# Nanobody variants against a GGDEF domain-containing protein from Erysipelotrichaceae

Target, a GGDEF domain-containing protein: MYDTIKSEHIHPTFVALGDIDDFKYINDHYGHMCGDYVLVSIATIIKDILFQSVGIVRWGGEEIVLLFEDEDVMMPKAMLEQIRQKIEAFDFNFDDQHIQVTMTFGLSAVLDDVDDAIQNADEHMYQGKRSGKNQIIS

Starting nanobody, numbered sequentially along its chain: QVQLVESGGGLVRPGGSLRLSCAASGSIFIFDVMGWYRQAPGKQRELVARIGLFGITDYADSVKGRFTISRDNAKNAVYLQMNSLKPEDTAVYYCNAKNYDGGLHEYWGQGTQVTVSS

Modelled complex:
């Protein structure tokens, strides 16, 4: 999955991985049509906040890989925090069922190899999942 | 009621400049995305430029290098500096704003005419 990022000739300075919290529960409890609605809604929020200025490299189900070309980590962190807050506050309404959804992100600088940065961001994201979800670990 | 009010349109010769402004009234929140769209007679409305809360911008290819979008979060306003104007830039320009608090909320202005003619 993530190996295809190398072929896109992007020179990122930061990588983030994001994952929808408790997405299996959403599918199991509300059904897959609701899960699909949640996915589309989140993708719309992310696309509108990030535009074309950030390489959205991969949606793999409930996971996303984001590439940044900013020189300072503060900008990627601010953008991810905006996304996190807007997802948390969004009223996911499917068939009169109101659902709160959150997302956890891991962020890593790209030092030498994008693959190493993706692995580091994944470890940060997993740490966030274990330590309470709905956060950004960098 | 949120209202977006555009200003700054008008008639200008090719090569000239105009600056569009759009201010929001009735809003207690800062928009996540603000932008400008345009519609020429007989054509579909198209994105011109948009700007996010932290200053990330997106431009249509046809205006890159000529137009600059900016925003003032304290005034809840968005601006479009249009330089090196061409006859094909003639259109009604619409202000757009989006917010994702509690759901998608999208707002449009009524438009301001820009005419580029010799």
């Amino acid at each position: 999955m993530y190996d295809t990022i190398k072929s896109e000739h992007i020179h990122p300075t930061f990588v983030a991985l994001g994952d929808i919290d408790d997405f299996k529960y959403i599918n199991d409890h509300y059904g897959h049509m609701c899960g699909d609605y949640v996915l589309v809604s989140i993708a719309t929020i992310i696309k509108d906040i990030l535009f074309q200025s950030v390489g959205i490299v991969r949606w793999g189900g409930e996971e996303i890989v984001l590439l940044f070309e900013d020189e300072d980590v503060m900008m990627p962190k601010a953008m991810l925090e905006q996304i996190r807050q807007k997802i948390e506050a969004f009223d996911f309404n499917f068939d009169d069922q109101h659902i709160q959804v959150t997302m956890t992100f891991g962020l890593s600088a790209v030092l030498d190899d994008v693959d190493d940065a993706i692995q580091n961001a994944d470890e940060h994201m997993y740490q966030g999942k274990r330590s309470g979800k709905n956060q950004i670990i960098s | 009621q949120v209202q977006l009010v555009e200003s700054g349109g008008g008639l200008v010769r090719p090569g000239g400049s105009l600056r569009l402004s759009c201010a929001a009234s009735g809003s207690i929140f800062i928009f996540d995305v603000m932008g400008w769209y345009r519609q020429a007679p007989g054509k579909q409305r198209e994105l011109v430029a948009r700007i996010g809360l932290f200053g990330i911008t997106d431009y249509a290819d046809s205006v890159k290098g000529r137009f600059t979008i900016s925003r003032d979060n304290a005034k809840n306003a968005v601006y479009l500096q249009m330089n090196s104007l061409k006859p094909e830039d003639t259109a009604v320009y619409y202000c757009n704003a989006k917010n994702y608090d509690g759901g998608l909320h999208e707002y449009w202005g009524q438009g301001t005419q820009v005419t580029v003619s010799s």

All structures and outcomes below were computed, and none was measured by experiment.

## CDR2 and CDR1 near target Q82

The CDR2 mutation L53S had no appreciable predicted effect on binding. The leucine had rested against target Q82, and the serine hydrogen-bonded to it instead, while binder I56 gained contact with target S53. The exchange of a nonpolar contact for a polar one appeared roughly even, and the starting design remained the parent sequence.

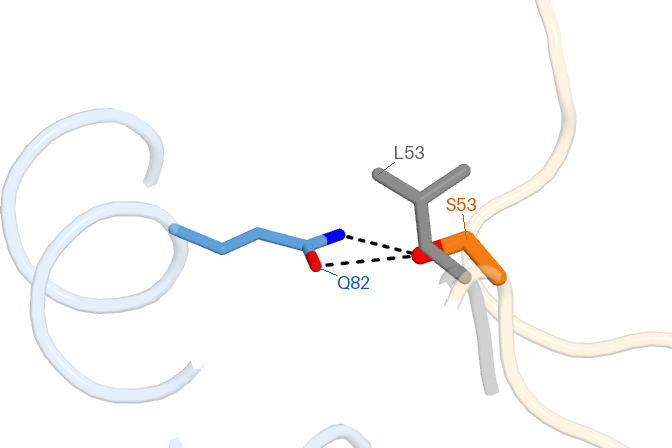
L53S beside target Q82, with the old side chain in gray, the new one in orange and target residues in blue. In every panel, a dashed line is a polar contact in that particular model; the discussion ignores those that don't recur across predictions.

D32N, in CDR1, probably left the binder holding the target far less tightly. The aspartate had hydrogen-bonded to target Q82 and lain against target K86, forming a salt bridge with it. The variant could not be placed reliably on the target and was discarded. Asparagine has nearly the same shape but is neutral, which pointed to the charge as the important feature.

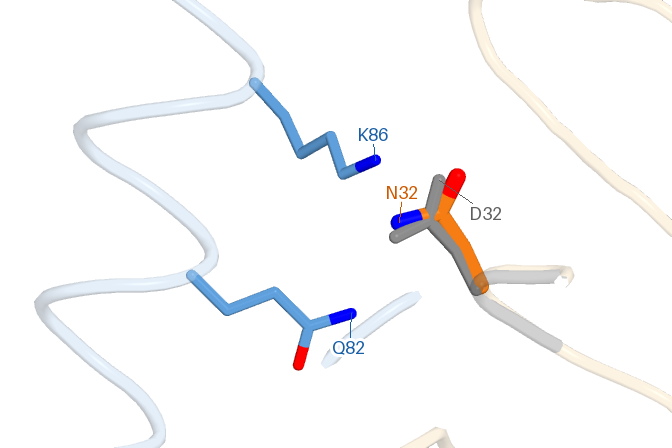
D32N laid onto the parent's pose, with target Q82 and K86.

Under D32Q, predicted affinity fell steeply, and no dependable complex emerged. Glutamine offers hydrogen bonding and a longer reach, but presumably neither could replace the salt bridge to target K86. D32 was retained.

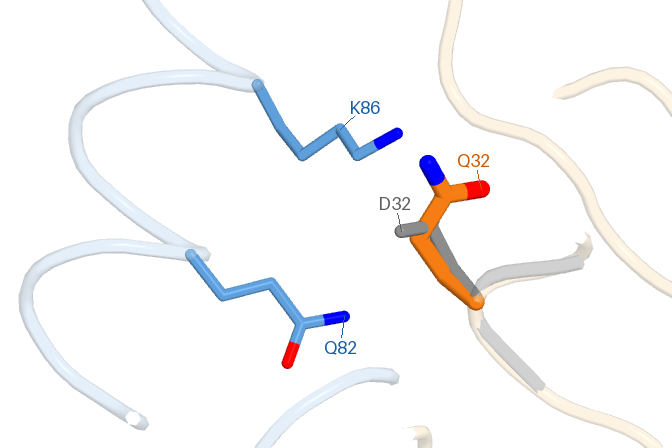
D32Q laid onto the parent's pose, with target Q82 and K86.

The mutation D32P led to a large decline in computed binding, with the binder's position again uncertain. Proline has no side-chain group to pair with target Q82 or K86, and its ring may also have constrained CDR1. It was not adopted.

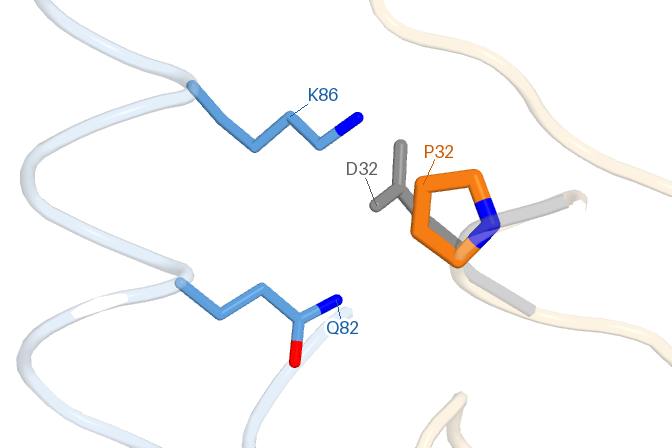
D32P superposed on the parent complex, near target Q82 and K86.

## CDR3 and CDR2 along target D48 and F90

Y100V, in CDR3, severely impaired predicted binding and was rejected. The tyrosine had lain against target I45, D48, K86 and F90 and hydrogen-bonded to D48. No reliable binding mode was found with valine, which is hydrophobic but probably too short to span these residues and has no hydroxyl.

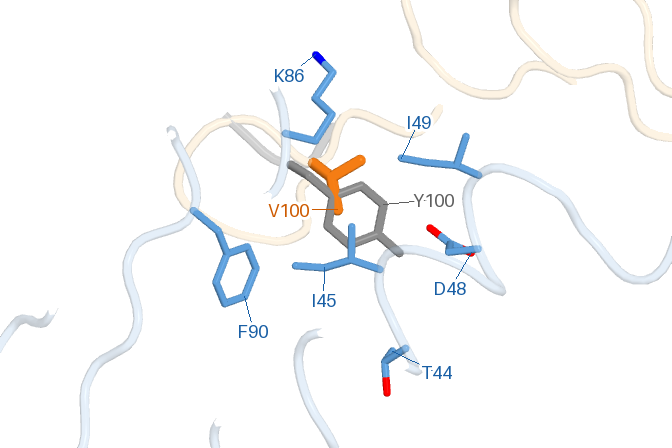
Y100V with target T44, I45, D48, I49, K86 and F90.

G102I, also in CDR3, yielded a binder expected to grip the target much less firmly than the parent sequence. The glycine had made a backbone-to-backbone hydrogen bond with target A89, whereas the variant had no credible pose. A branched side chain may have blocked this close approach or disfavored the loop conformation it required. The glycine was kept.

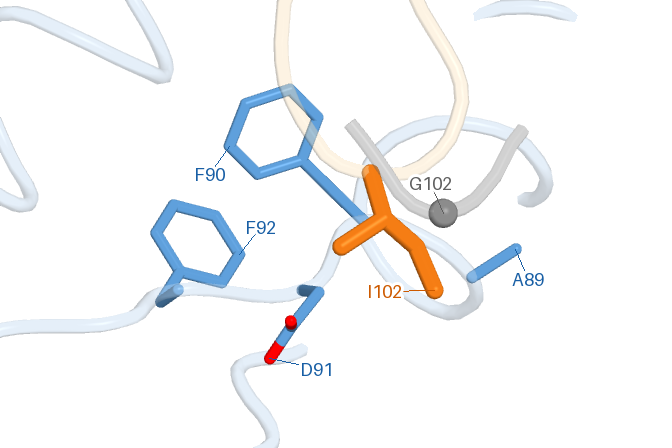
G102I laid onto the parent's pose, with target A89, F90, D91 and F92.

R50F, in CDR2, was strongly unfavorable for predicted binding. The arginine had formed a salt bridge with target D48 and leaned on target F51. Phenylalanine could in principle stack with F51, but it cannot pair with a carboxylate, which may explain why the complex became uncertain. R50 stayed.

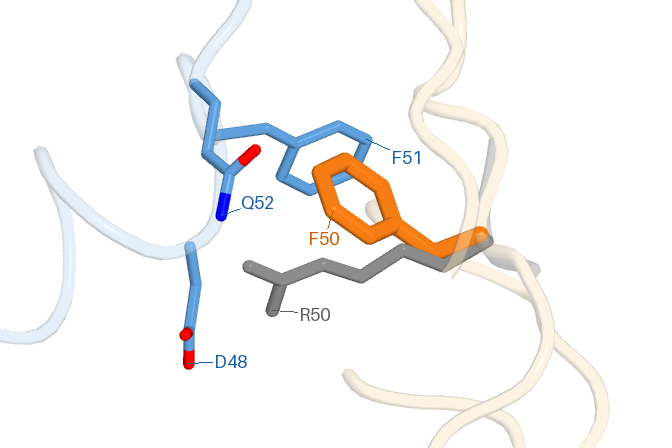
R50F superposed on the parent complex, with target D48, F51 and Q52.

Y100R probably left the binder attached far more weakly, and it was set aside without a trustworthy pose. Although arginine might have paired with target D48, it removed the ring that lay against target I45 and F90 and would have brought a positive charge near target K86.

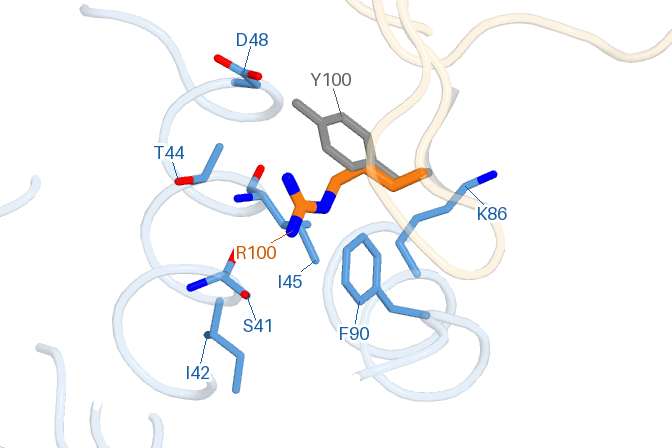
Y100R laid onto the parent's pose, among target residues including I45, D48, K86 and F90.

## CDR1 at target K86

Under D32T, computed affinity dropped sharply, and the binder could not be positioned with confidence. A threonine hydroxyl can hydrogen-bond, but like the earlier replacements it offered no negative charge to target K86. The parent sequence was unchanged.

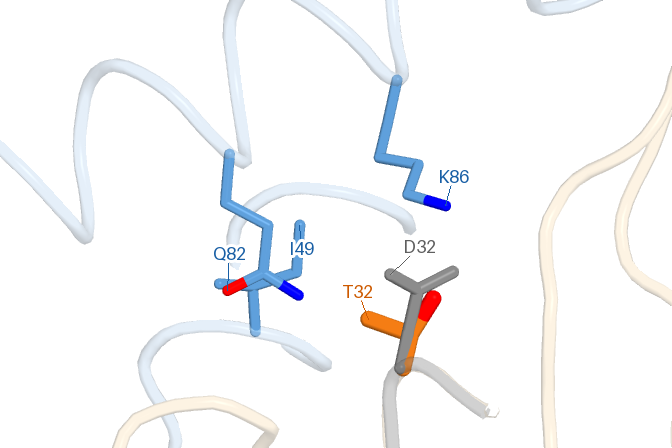
D32T laid onto the parent's pose, with target I49, Q82 and K86.

## CDR2 and CDR3 around target I49 and F51

The CDR2 mutation G52N brought a large improvement in predicted binding. The glycine had only grazed target F51. The asparagine settled against that ring and hydrogen-bonded to the backbone of target I49. Elsewhere, binder I56 gained contact with target S53, and binder L53 lost contact with target Q82. The small amide probably filled unused space while satisfying a backbone polar group. This variant became the parent sequence.

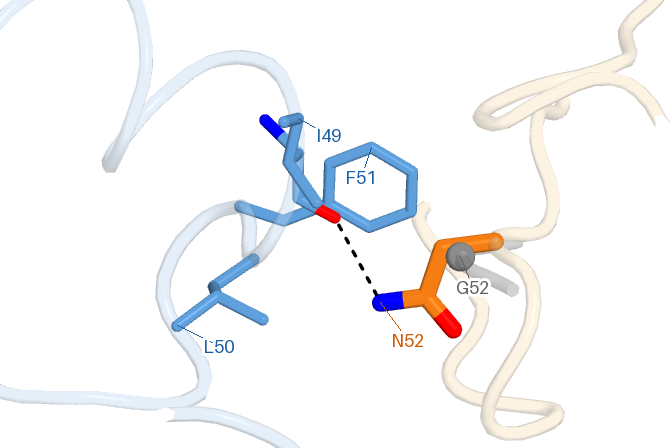
G52N with target I49, L50 and F51.

Y100Q greatly impaired modelled binding and was not carried forward. In the new parent, the tyrosine also touched target I49 and hydrogen-bonded through its backbone to target K86. Glutamine kept the hydrogen bond to target D48 and contact with I45 and K86, but lost the backbone bond and the packing against D48, I49 and F90. Hydrogen bonding to D48 thus seemed insufficient without the broad aromatic surface.

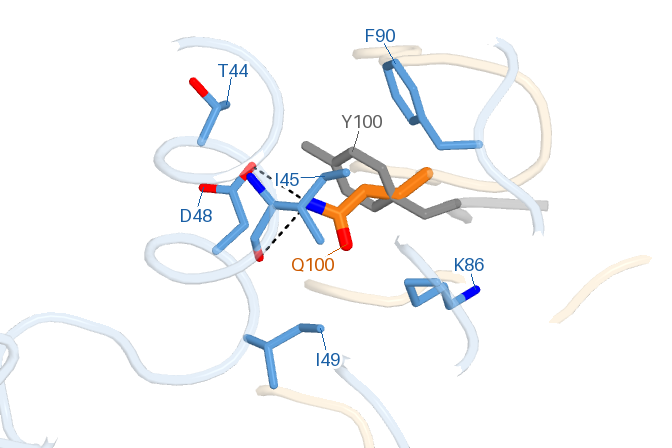
Y100Q with target T44, I45, D48, I49, K86 and F90.

I56R, in CDR2, yielded a binder predicted to grip the target more firmly than the parent sequence. The isoleucine had rested on target S53. Arginine preserved that contact and added a salt bridge to target D70, the likely source of the gain, since its long, charged side chain could engage an acid that isoleucine could not. R56 joined N52 in the parent sequence.

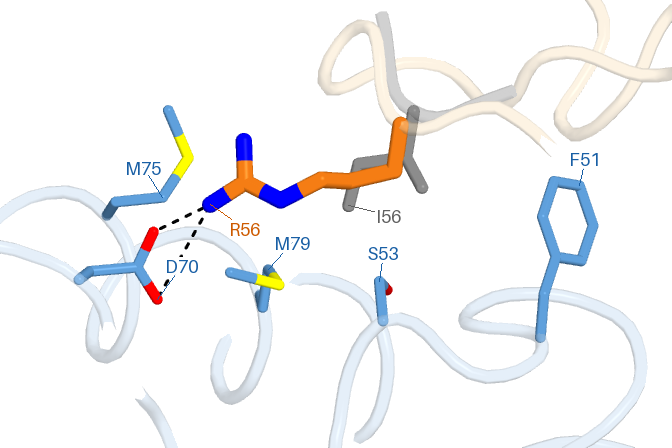
I56R with target F51, S53, D70, M75 and M79.

N52W was highly unfavorable for computed binding. The asparagine had bonded to the backbone of target I49 and lain against target F51, but tryptophan gave no convincing complex. A space that tolerated glycine and suited asparagine was probably too small for an indole ring. N52 was retained.

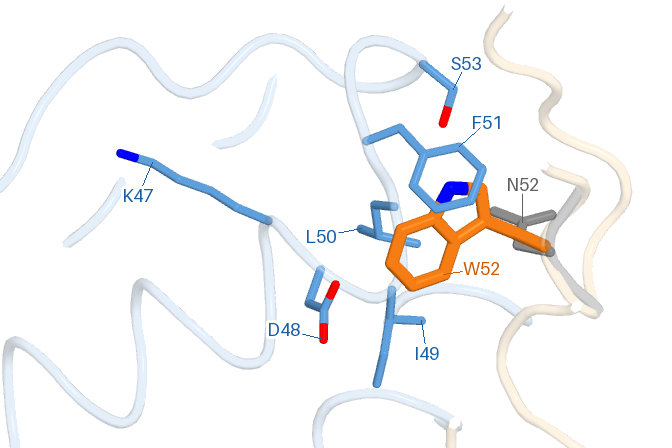
N52W laid onto the parent's pose, among target residues including I49, L50 and F51.

## CDR3 and CDR1 around target F90 and K86

G103R, in CDR3, probably left the binder holding the target more tightly. Glycine and arginine alike only brushed target F90, and binder D32 ceased to pack against target K86 while keeping its salt bridge. These contacts did not explain the improvement. R103 was carried into the parent sequence.

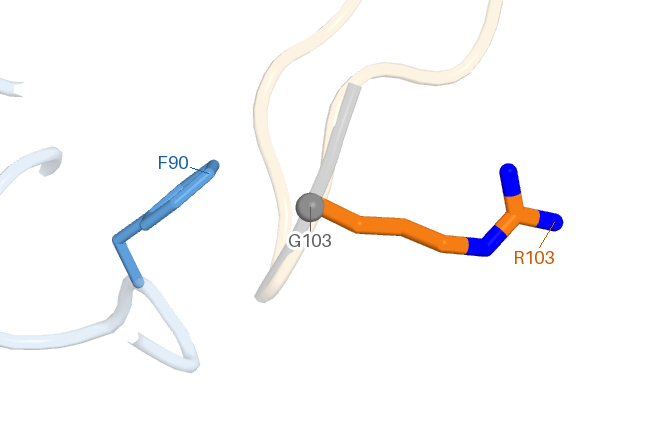
G103R beside target F90.

Under Y100S, predicted affinity fell far below that of the parent sequence, and the variant was dropped. Serine made only glancing contact with target I45, K86 and F90 and lost both of the tyrosine's hydrogen bonds. The surrounding interface shifted: binder V33 met target D48, binder L104 met target T44, and binder D101 formed a salt bridge with target K86. Meanwhile, binder D32, R56 and D58 lost interactions with target Q82, S53 and F51, respectively. The new contacts apparently could not compensate for the missing ring.

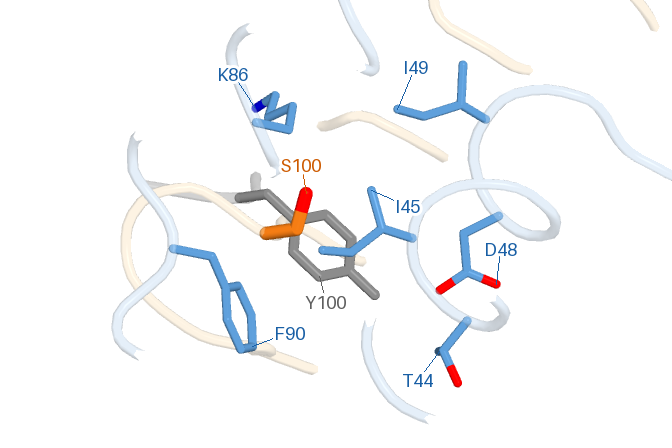
Y100S with target T44, I45, D48, I49, K86 and F90.

The mutation D32A caused a large decline in predicted binding and was rejected. Alanine could make neither the hydrogen bond to target Q82 nor the salt bridge to target K86, and no reliable pose was obtained. The aspartate therefore seemed necessary even in the improved parent.

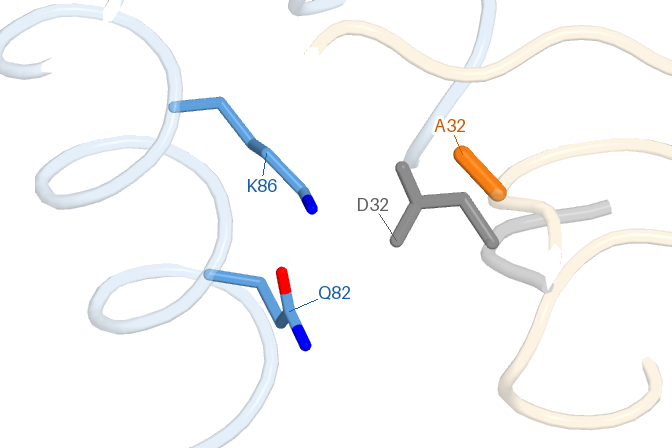
D32A superposed on the parent complex, with target Q82 and K86.

## The interface as a whole

The best design combined G52N, I56R and G103R. Its modelled interface was confident, and its predicted binding was far better than that of the starting nanobody.

Final sequence: QVQLVESGGGLVRPGGSLRLSCAASGSIFIFDVMGWYRQAPGKQRELVARINLFGRTDYADSVKGRFTISRDNAKNAVYLQMNSLKPEDTAVYYCNAKNYDGRLHEYWGQGTQVTVSS

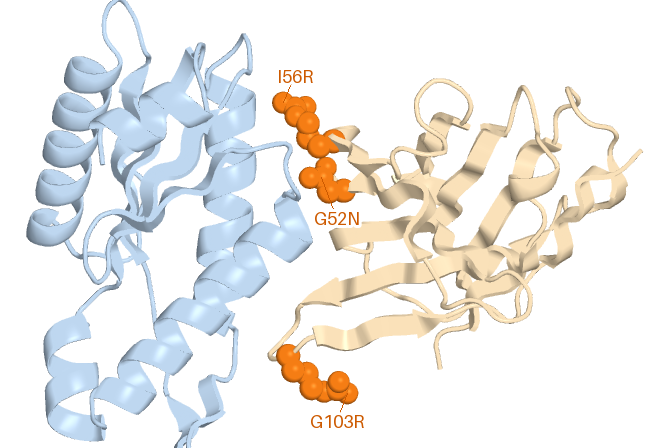
The final complex, with the target in pale blue, the binder in pale orange and side chains that differ from the start as orange spheres.

The predictions favored two anchors on the binder: an aspartate at 32, paired with target K86 and Q82, and a tyrosine at 100, covering target I45, I49, K86 and F90 while hydrogen-bonding to D48. Target F51 was surrounded by binder V33, R50, N52 and D58, with a small amide preferred at 52 to reach the I49 backbone. Arginine was favored at 56, opposite target D70, and at 103 for reasons that remained unclear.

Arginine was also preferred to phenylalanine at 50, although its salt bridge with target D48 was absent from the final model. Glycine was preferred at 102, where its backbone ultimately bonded to target D91. Binder F54 lay against target M75, A78, M79 and Q82, and binder K98 paired with target D48, but neither was varied. Position 53 accepted either leucine or serine.

The predictions argued against neutral residues at 32, nonaromatic residues at 100, a large ring at 52 and a branched side chain at 102.